# Variants of an antibody Fv against a Leptospira STAS domain protein

Our target was a STAS domain protein from Leptospira: MSETPETIEITPDLATLFNDYYAFRTVLMDAVAKKPKNIVLNLGGIPMMNSVAISSLVWFLKNARSQGISCTISAIHPDLLNTFEILNLKEYLDAQ

We started from this Fv, numbered sequentially along each chain: VH: QVQLVQSGAEVKKPGSSVKVSCKASGGTAKYYTISWVRQAPGQGLEYLGWILVEYGLTKYNEKFKGRVTITADKSTSTAYMELSSLRSEDTAVYYCARTDFINVIDDPLPYWGQGTMVTVSS VL: DVVMTQSPLSLPVTLGQPASISCRSSQSLVNGAGDNLLYWFQQRPGQSPRRLIYKASNRDSGVPDRFSGSGSGTDFTLKISRVEAEDVGVYYCMQDIQDIPTFGQGTKLEIK

Structure prediction before any mutation:
């Protein structure tokens, strides 16, 4: 059977990210486990992340891409983008 | 350059409440948390909870569930910690501390207030 | 909850001699990026805590180079190469891998 999802879209919200870090990580891991062709992550509503959330996102992007999944960031809040630039992590936000 | 100035010492009776303030100045980060940590006499540090000031998002240590309320007024850059149903074992110095989110990966607790002594006695 | 265990709890040291403080966590403090989310604080008598070391091994600005942090995973060490009188106080490790950080019990450093 060839019913693998073509694209999975993920749009976290700030309250869930801060109140339930494991739920955020679980959503990311579940998406990778389905082995879609594409994952689209919308970070437009996330102005900042703590250290744990940033690490989880970077790990997720590296892990999914190593499995051949196309990961794109469809939107990113300007303040979050600036944080990634300051931390020298912007390269992980680029499509691959 | 970040300075945290806390309200003065308080003496309280068991069963009452206390509200400690923490005014932040000198910081440039738009997004930051104010954390509350206490230290009973001769004891170690115990974390109470935090607030993300811009959005009013809070997280509490489960040990204090229902007794601690952390709030903030972003127009005055002031956070508050209220502890209710006070007991003698709540006698401690209460510290606020600040974490900025754009000053290197949310380096926890580089800035601390001077502490507020709260004494609970009958 | 992540439990942080320090040893020793009391550390008398002769001026000019080295000091070493151990911190052990009940679970790994390594995040997904390979950082060790372990922090060291100094509290001098009558003062607020001061952060010394972030992410296990990085000194904060203004912290003398006689202080160093090392370790990974669950086992961490704070070392003072030559203890000075101003180093008297209590030292705490803290984890930041969970929503609510936890501290070790503290190590009281005294000059004997």

The structures and binding effects described here may be plausible, but they were predicted, not measured.

## VH Asp106 to Thr

Changing VH Asp106 to Thr, in CDR-H3, gave a poorer predicted binder. The mutation removed a negative charge, but neither version could be placed reliably on the target, so no contact explained the result.

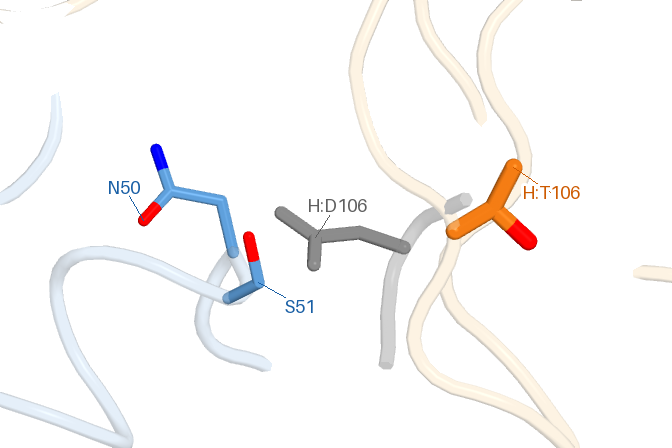
VH Asp106 to Thr, with the old side chain gray, the new one orange, and target Asn50 and Ser51 blue. The close-ups each come from a single predicted structure, whose polar contacts are dashed; the discussion ignores those that don't recur across predictions.

## VH Ile102 to Leu and VL Asp96 to Ile

VH Ile102 to Leu in CDR-H3, paired with VL Asp96 to Ile in CDR-L3, was predicted to be harmful. One mutation reshaped a hydrophobic side chain and the other replaced an acid. With the pose still uncertain, we could single out neither.

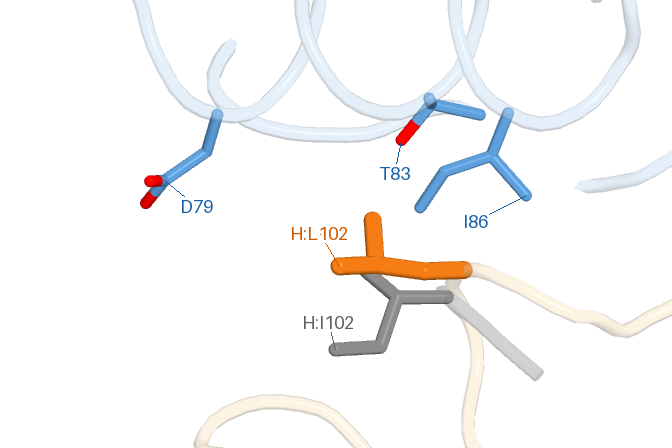
VH Ile102 to Leu, with target Asp79, Thr83 and Ile86.

## VH Tyr31 to Ile and VH Ile105 to Asn

With VH Tyr31 to Ile in CDR-H1 and VH Ile105 to Asn in CDR-H3, the Fv was predicted to bind worse. One loop lost an aromatic ring and the other became more polar, again without a dependable structure to interpret.

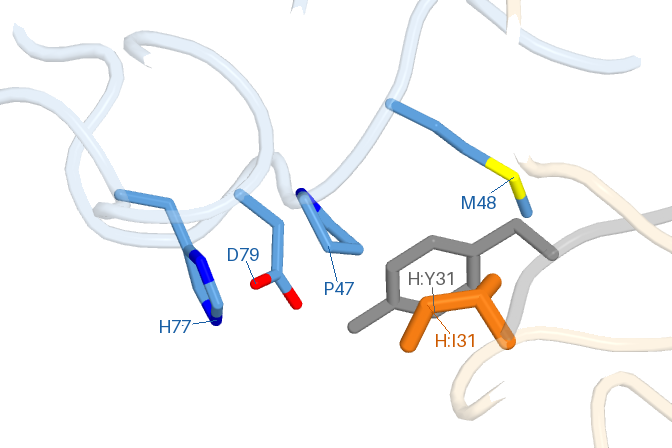
VH Tyr31 to Ile, with target Pro47, Met48, His77 and Asp79.

## VH Tyr55 to Trp and VL Asp96 to Gly

The variant combining VH Tyr55 to Trp and VL Asp96 to Gly was inferior by the score. It enlarged a ring in CDR-H2 and removed a side chain from CDR-L3, but how it met the target remained unclear.

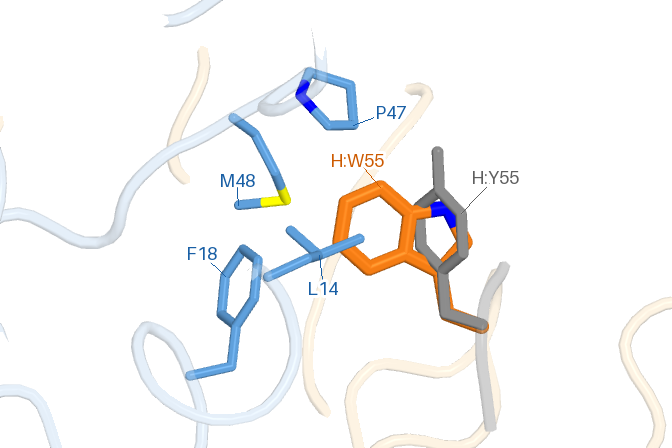
VH Tyr55 to Trp, with target Leu14, Phe18, Pro47 and Met48.

## VH Leu52 to Met and VH Phe101 to Pro

VH Leu52 to Met with VH Phe101 to Pro weakened the modelled interaction. Methionine brought a flexible side chain to CDR-H2 and proline a constrained backbone to CDR-H3, though the pose was too doubtful to supply a reason. The starting design remained the parent sequence.

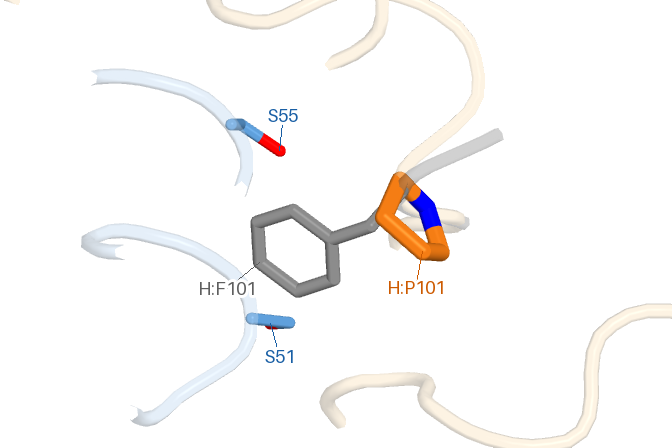
VH Phe101 to Pro, with the old binder laid onto the new pose, and target Ser51 and Ser55.

## VL Gly32 to Asp

Next came VL Gly32 to Asp in CDR-L1, which was predicted to be helpful. The Fv now took up a well-defined position. The aspartate formed a salt bridge with target Arg25, hydrogen-bonded to target Ser56 and, through its backbone, to target Ser55, and rested against both serines and target Trp59. Having a side chain here may have helped seat the loop in a way glycine could not. This variant became the parent sequence.

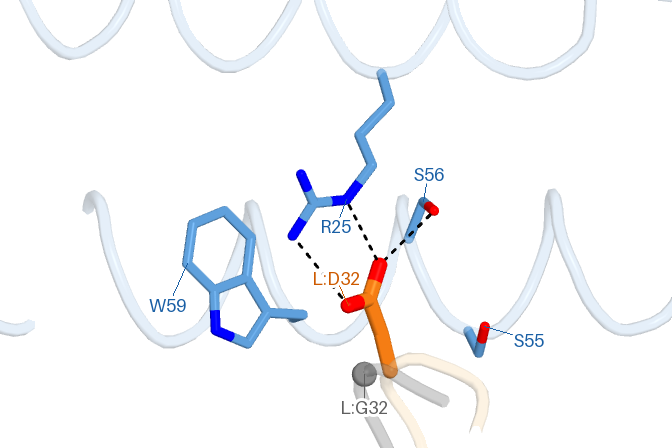
VL Gly32 to Asp, with target Arg25, Ser55, Ser56 and Trp59.

## VL Asp99 to Glu

Lengthening VL Asp99 to Glu, in CDR-L3, strengthened the modelled interaction. Aspartate had only leaned on target Tyr21. Glutamate also reached target Asn19 and hydrogen-bonded to the backbone of target Asp20 and Tyr21. The extra methylene probably brought those bonds within range, outweighing the nearby negative charge of target Asp20. The mutation was carried forward.

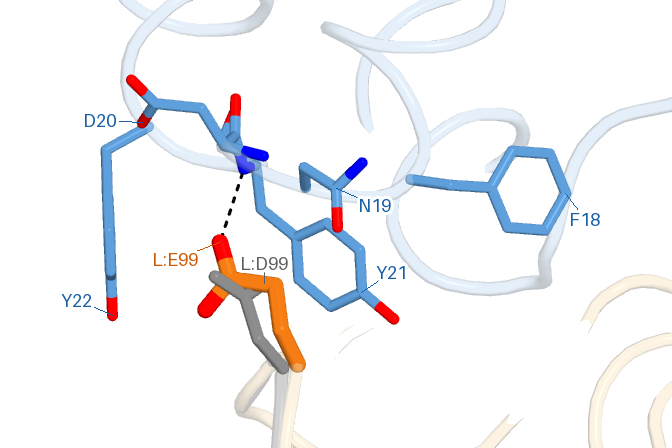
VL Asp99 to Glu, with target Phe18 through Tyr22.

## VH Ile105 to Phe and VL Ile97 to Ser

VH Ile105 to Phe together with VL Ile97 to Ser made a far poorer predicted binder. VH Ile105 had sat against target Ser51 and Ile54, whereas the phenylalanine met target Leu87. In CDR-L3, serine gave up the faint contacts of VL Ile97 with target Tyr21 and Val52. VL Asn31 and Asp32 also lost their hold on target Ser55, suggesting that the disturbance had spread to CDR-L1.

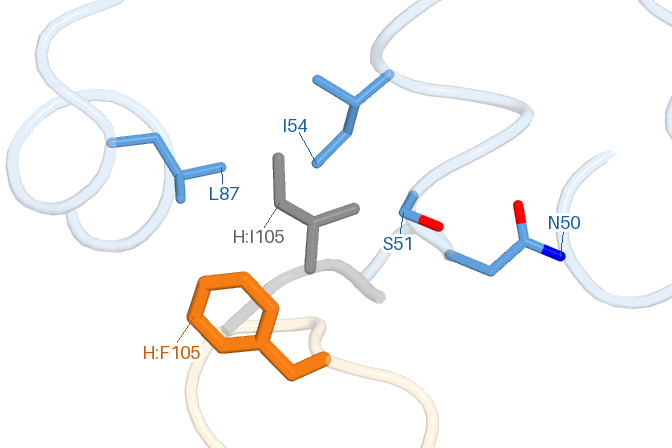
VH Ile105 to Phe, with target Asn50, Ser51, Ile54 and Leu87.

## VH Leu57 to Ile and VH Val104 to Gly

The variant with VH Leu57 to Ile and VH Val104 to Gly was predicted to bind better. In CDR-H2, isoleucine covered target Leu14 and Ala15, as leucine had. In CDR-H3, valine had made no lasting contact, and glycine only grazed target Met49, Ile54 and Thr83.

The clearer gains lay elsewhere. Target Asn19 acquired a contact with VH Trp50 and a hydrogen bond with the VH Thr58 backbone, while VH Asp106 settled against target Asn50. The loops may have fitted more closely, but neither mutation was tested alone. Both entered the parent sequence.

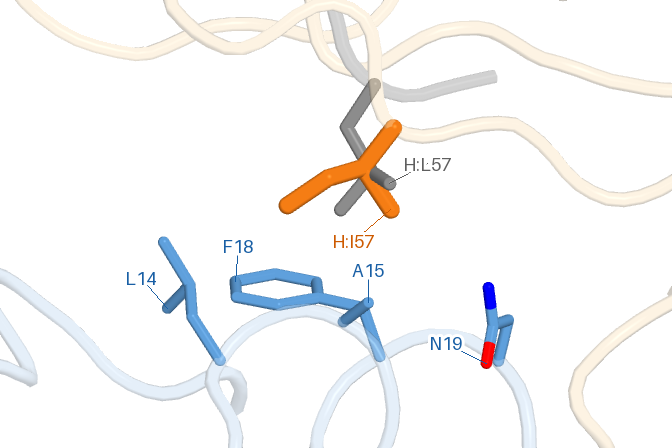
VH Leu57 to Ile, with target Leu14, Ala15, Phe18 and Asn19.

## VH Tyr31 to Arg and VL Ala33 to Thr

Combining VH Tyr31 to Arg with VL Ala33 to Thr gave a variant that was superior by the score. The tyrosine had lain against target Pro47, Met48 and Asp79, hydrogen-bonding to the last. Arginine kept the target Met48 contact and formed a salt bridge with target Asp79, a natural partner for its positive charge. In CDR-L1, threonine merely brushed target Ser55, as alanine had.

Meanwhile, VH Tyr55 reached target Met48, and the VH Asn103 backbone hydrogen-bonded to target Thr83. Salt bridges from VH Lys30 to target Asp79 and from VL Asp32 to target Arg25 disappeared, so neither seemed essential. Both mutations were kept.

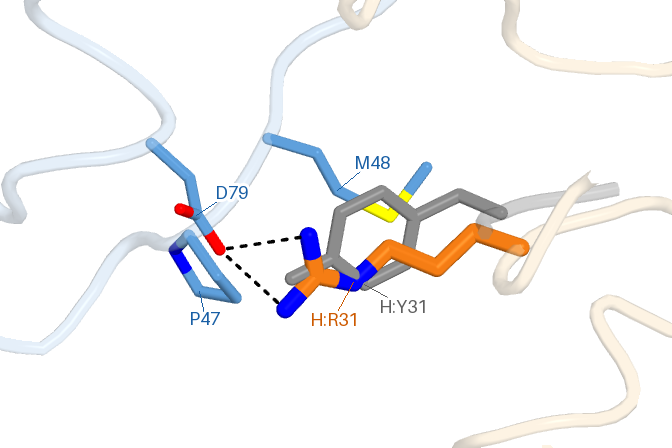
VH Tyr31 to Arg, with target Pro47, Met48 and Asp79.

## VH Ile57 to Glu and VL Asp32 to Glu

After VH Ile57 to Glu and VL Asp32 to Glu, the modelled interaction got much weaker. VH Glu57 kept target Ala15 and hydrogen-bonded to target Asn19, but left target Leu14. VL Glu32 still touched target Ser55, yet traded its backbone bond there and its contact with target Trp59 for target Val58 and a salt bridge with target Lys62.

VH Trp50, Phe101 and Asp106 also lost contacts, which gains at target Ile86 and Leu87 did not offset. A charge beside the hydrophobic target Leu14 was one possible cause, and the longer acid in CDR-L1 another.

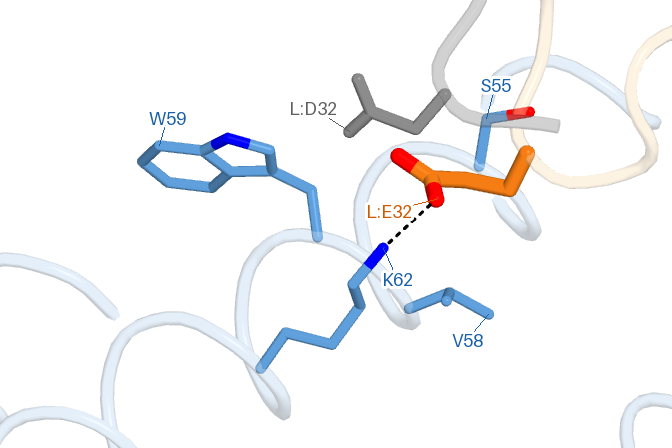
VL Asp32 to Glu, with target Ser55, Val58, Trp59 and Lys62.

## VH Asn103 to Pro and VL Glu99 to Ser

VH Asn103 to Pro in CDR-H3, alongside VL Glu99 to Ser, was predicted to be harmful. Proline touched target Thr83 and Leu87 as well as Ile86, but lacked asparagine's backbone hydrogen bond to target Thr83. The short serine bonded to the backbone of target Asn19, giving up glutamate's reach to target Asp20 and Tyr21. Either loss could have mattered, as could contacts lost by VH Lys59, Ile105 and Asp106.

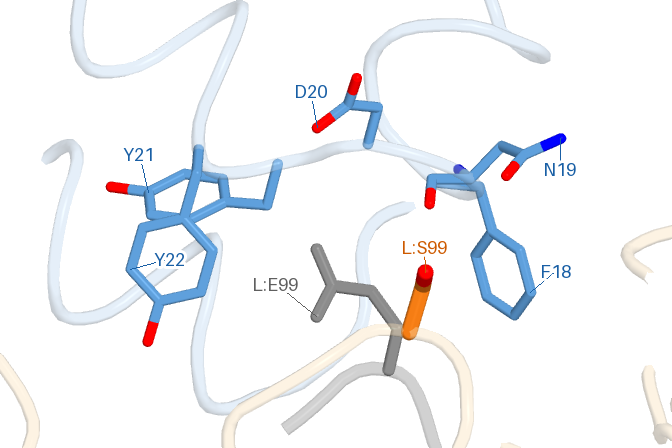
VL Glu99 to Ser, with target Phe18 through Tyr22.

## VH Phe101 to Val

With VH Phe101 to Val alone, the Fv was predicted to bind worse. The ring had spanned target Phe18, Met48 and Asn50, while valine reached only the methionine. Backbone hydrogen bonds from VH Asn103 to target Thr83 and from VL Asp32 to target Ser55 went too. Valine was probably too small to fill this space.

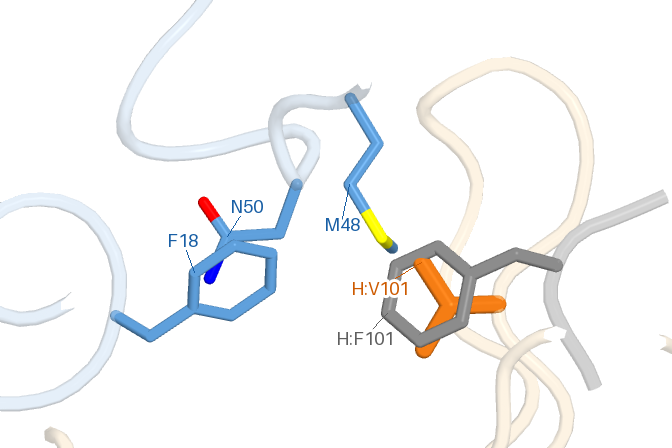
VH Phe101 to Val, with target Phe18, Met48 and Asn50.

## VH Leu52 to Ile and VL Asp32 to Leu

VH Leu52 to Ile plus VL Asp32 to Leu was predicted to be harmless, finishing about level with the parent sequence. Isoleucine held target Phe18 but released target Met48. Leucine stayed against target Ser55, without the backbone bond or the target Trp59 contact, and VH Arg31 picked up target Pro47. Unless the mutations offset each other, VL position 32 did not strictly need an acid. Neither was carried forward.

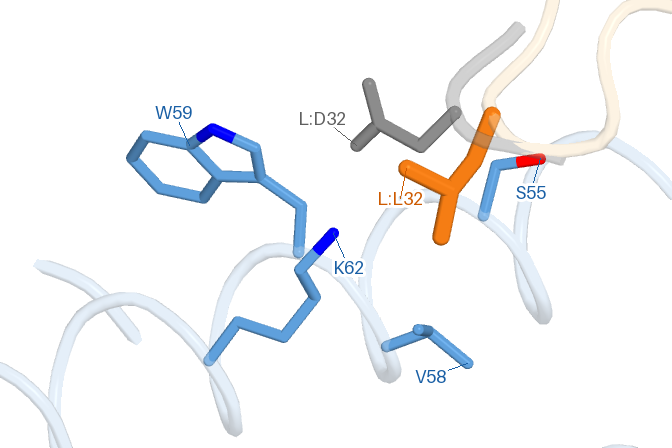
VL Asp32 to Leu, with target Ser55, Val58, Trp59 and Lys62.

## VH Arg31 to Leu

The single mutation VH Arg31 to Leu produced a much poorer predicted binder. Leucine preserved the contact with target Met48 but could not form the salt bridge with target Asp79. VH Leu52 and Tyr55 came away from target Met48, and VH Asn103 lost its bond to target Thr83. The charge pair thus appeared to anchor its surroundings, and a restored bridge from VL Asp32 to target Arg25 was no substitute.

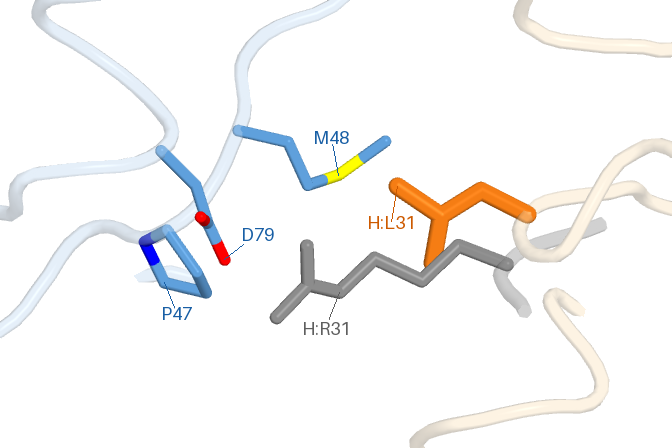
VH Arg31 to Leu, with target Pro47, Met48 and Asp79.

## VH Arg31 to Ser and VL Thr33 to Arg

The variant carrying VH Arg31 to Ser and VL Thr33 to Arg was far inferior by the score. Serine likewise retained target Met48 without bridging to target Asp79. VL Arg33 met target Leu89 instead of skimming target Ser55, and VL Asp32 lost its backbone bond to that serine. This fitted a need for the salt bridge, although the VL mutation may have contributed.

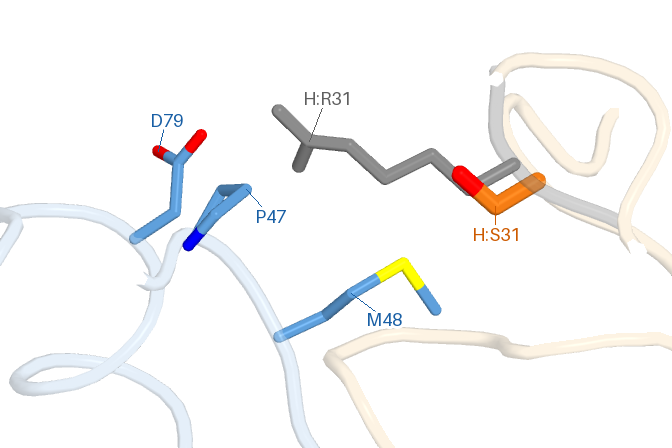
VH Arg31 to Ser, with target Pro47, Met48 and Asp79.

## VL Thr33 to Tyr and VL Glu99 to Leu

VL Thr33 to Tyr with VL Glu99 to Leu was predicted to be very harmful. Where threonine had hardly met the target, tyrosine lay against target Ile54, Leu87 and Leu89. Leucine stayed beside target Asn19 and Tyr21, but its side chain could not hydrogen-bond to their backbone. VH Phe101 and Asp106 left target Asn50, and VH Asp106 lost its bond to the target Ser51 backbone. The added hydrophobic contact apparently could not repay these losses.

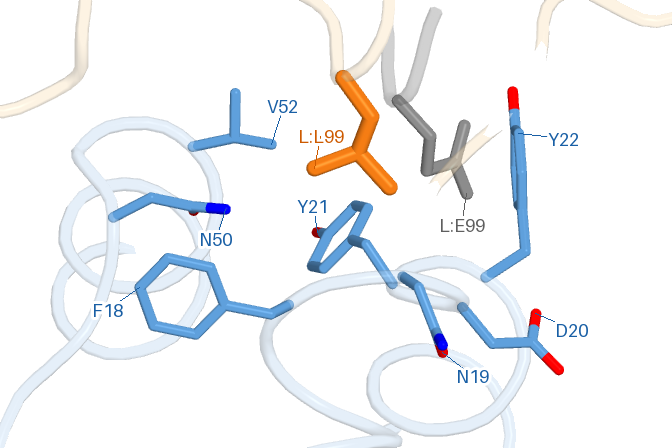
VL Glu99 to Leu, with target Phe18 through Tyr22, Asn50 and Val52.

## VH Arg31, Ile57 and Gly104 with VL Asp32, Thr33 and Glu99

The best variant carried VH Tyr31 to Arg, Leu57 to Ile and Val104 to Gly, with VL Gly32 to Asp, Ala33 to Thr and Asp99 to Glu. It was a far better predicted binder than the starting design, and its interface was modelled with confidence.

Its sequence was: VH: QVQLVQSGAEVKKPGSSVKVSCKASGGTAKRYTISWVRQAPGQGLEYLGWILVEYGITKYNEKFKGRVTITADKSTSTAYMELSSLRSEDTAVYYCARTDFINGIDDPLPYWGQGTMVTVSS VL: DVVMTQSPLSLPVTLGQPASISCRSSQSLVNDTGDNLLYWFQQRPGQSPRRLIYKASNRDSGVPDRFSGSGSGTDFTLKISRVEAEDVGVYYCMQDIQEIPTFGQGTKLEIK

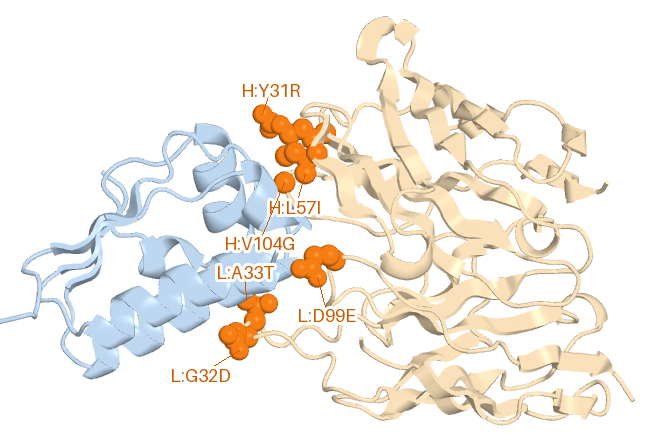
The whole final complex, with the target pale blue, the binder pale orange and side chains that differ from the start as orange spheres.

So what did this target want? In VH, the predictions favored arginine at 31, paired with target Asp79, and an aromatic ring at 101 across target Phe18, Met48 and Asn50. VH Trp50, Leu52, Tyr55 and Ile57 supplied hydrophobic cover for target Leu14, Ala15, Phe18, Pro47 and Met48, while VH Ile105 met target Leu87. Around them, hydrogen bonds tied VH Thr58 and Lys59 to target Asn19, VH Asn103 to target Thr83, and VH Asp106 to target Ser51.

In VL, the predictions favored glutamate at 99, long enough to bond to the backbone of target Tyr21. At VL position 32, against target Ser55, they preferred aspartate to glycine, though leucine was tolerated in one pairing.

They argued most directly against removing the charge at VH position 31 or shrinking VH Phe101. Less certainly, since these mutations came in pairs, they disfavored an acid at VH position 57, proline in CDR-H3, and bulkier residues at VH position 105 or VL position 33.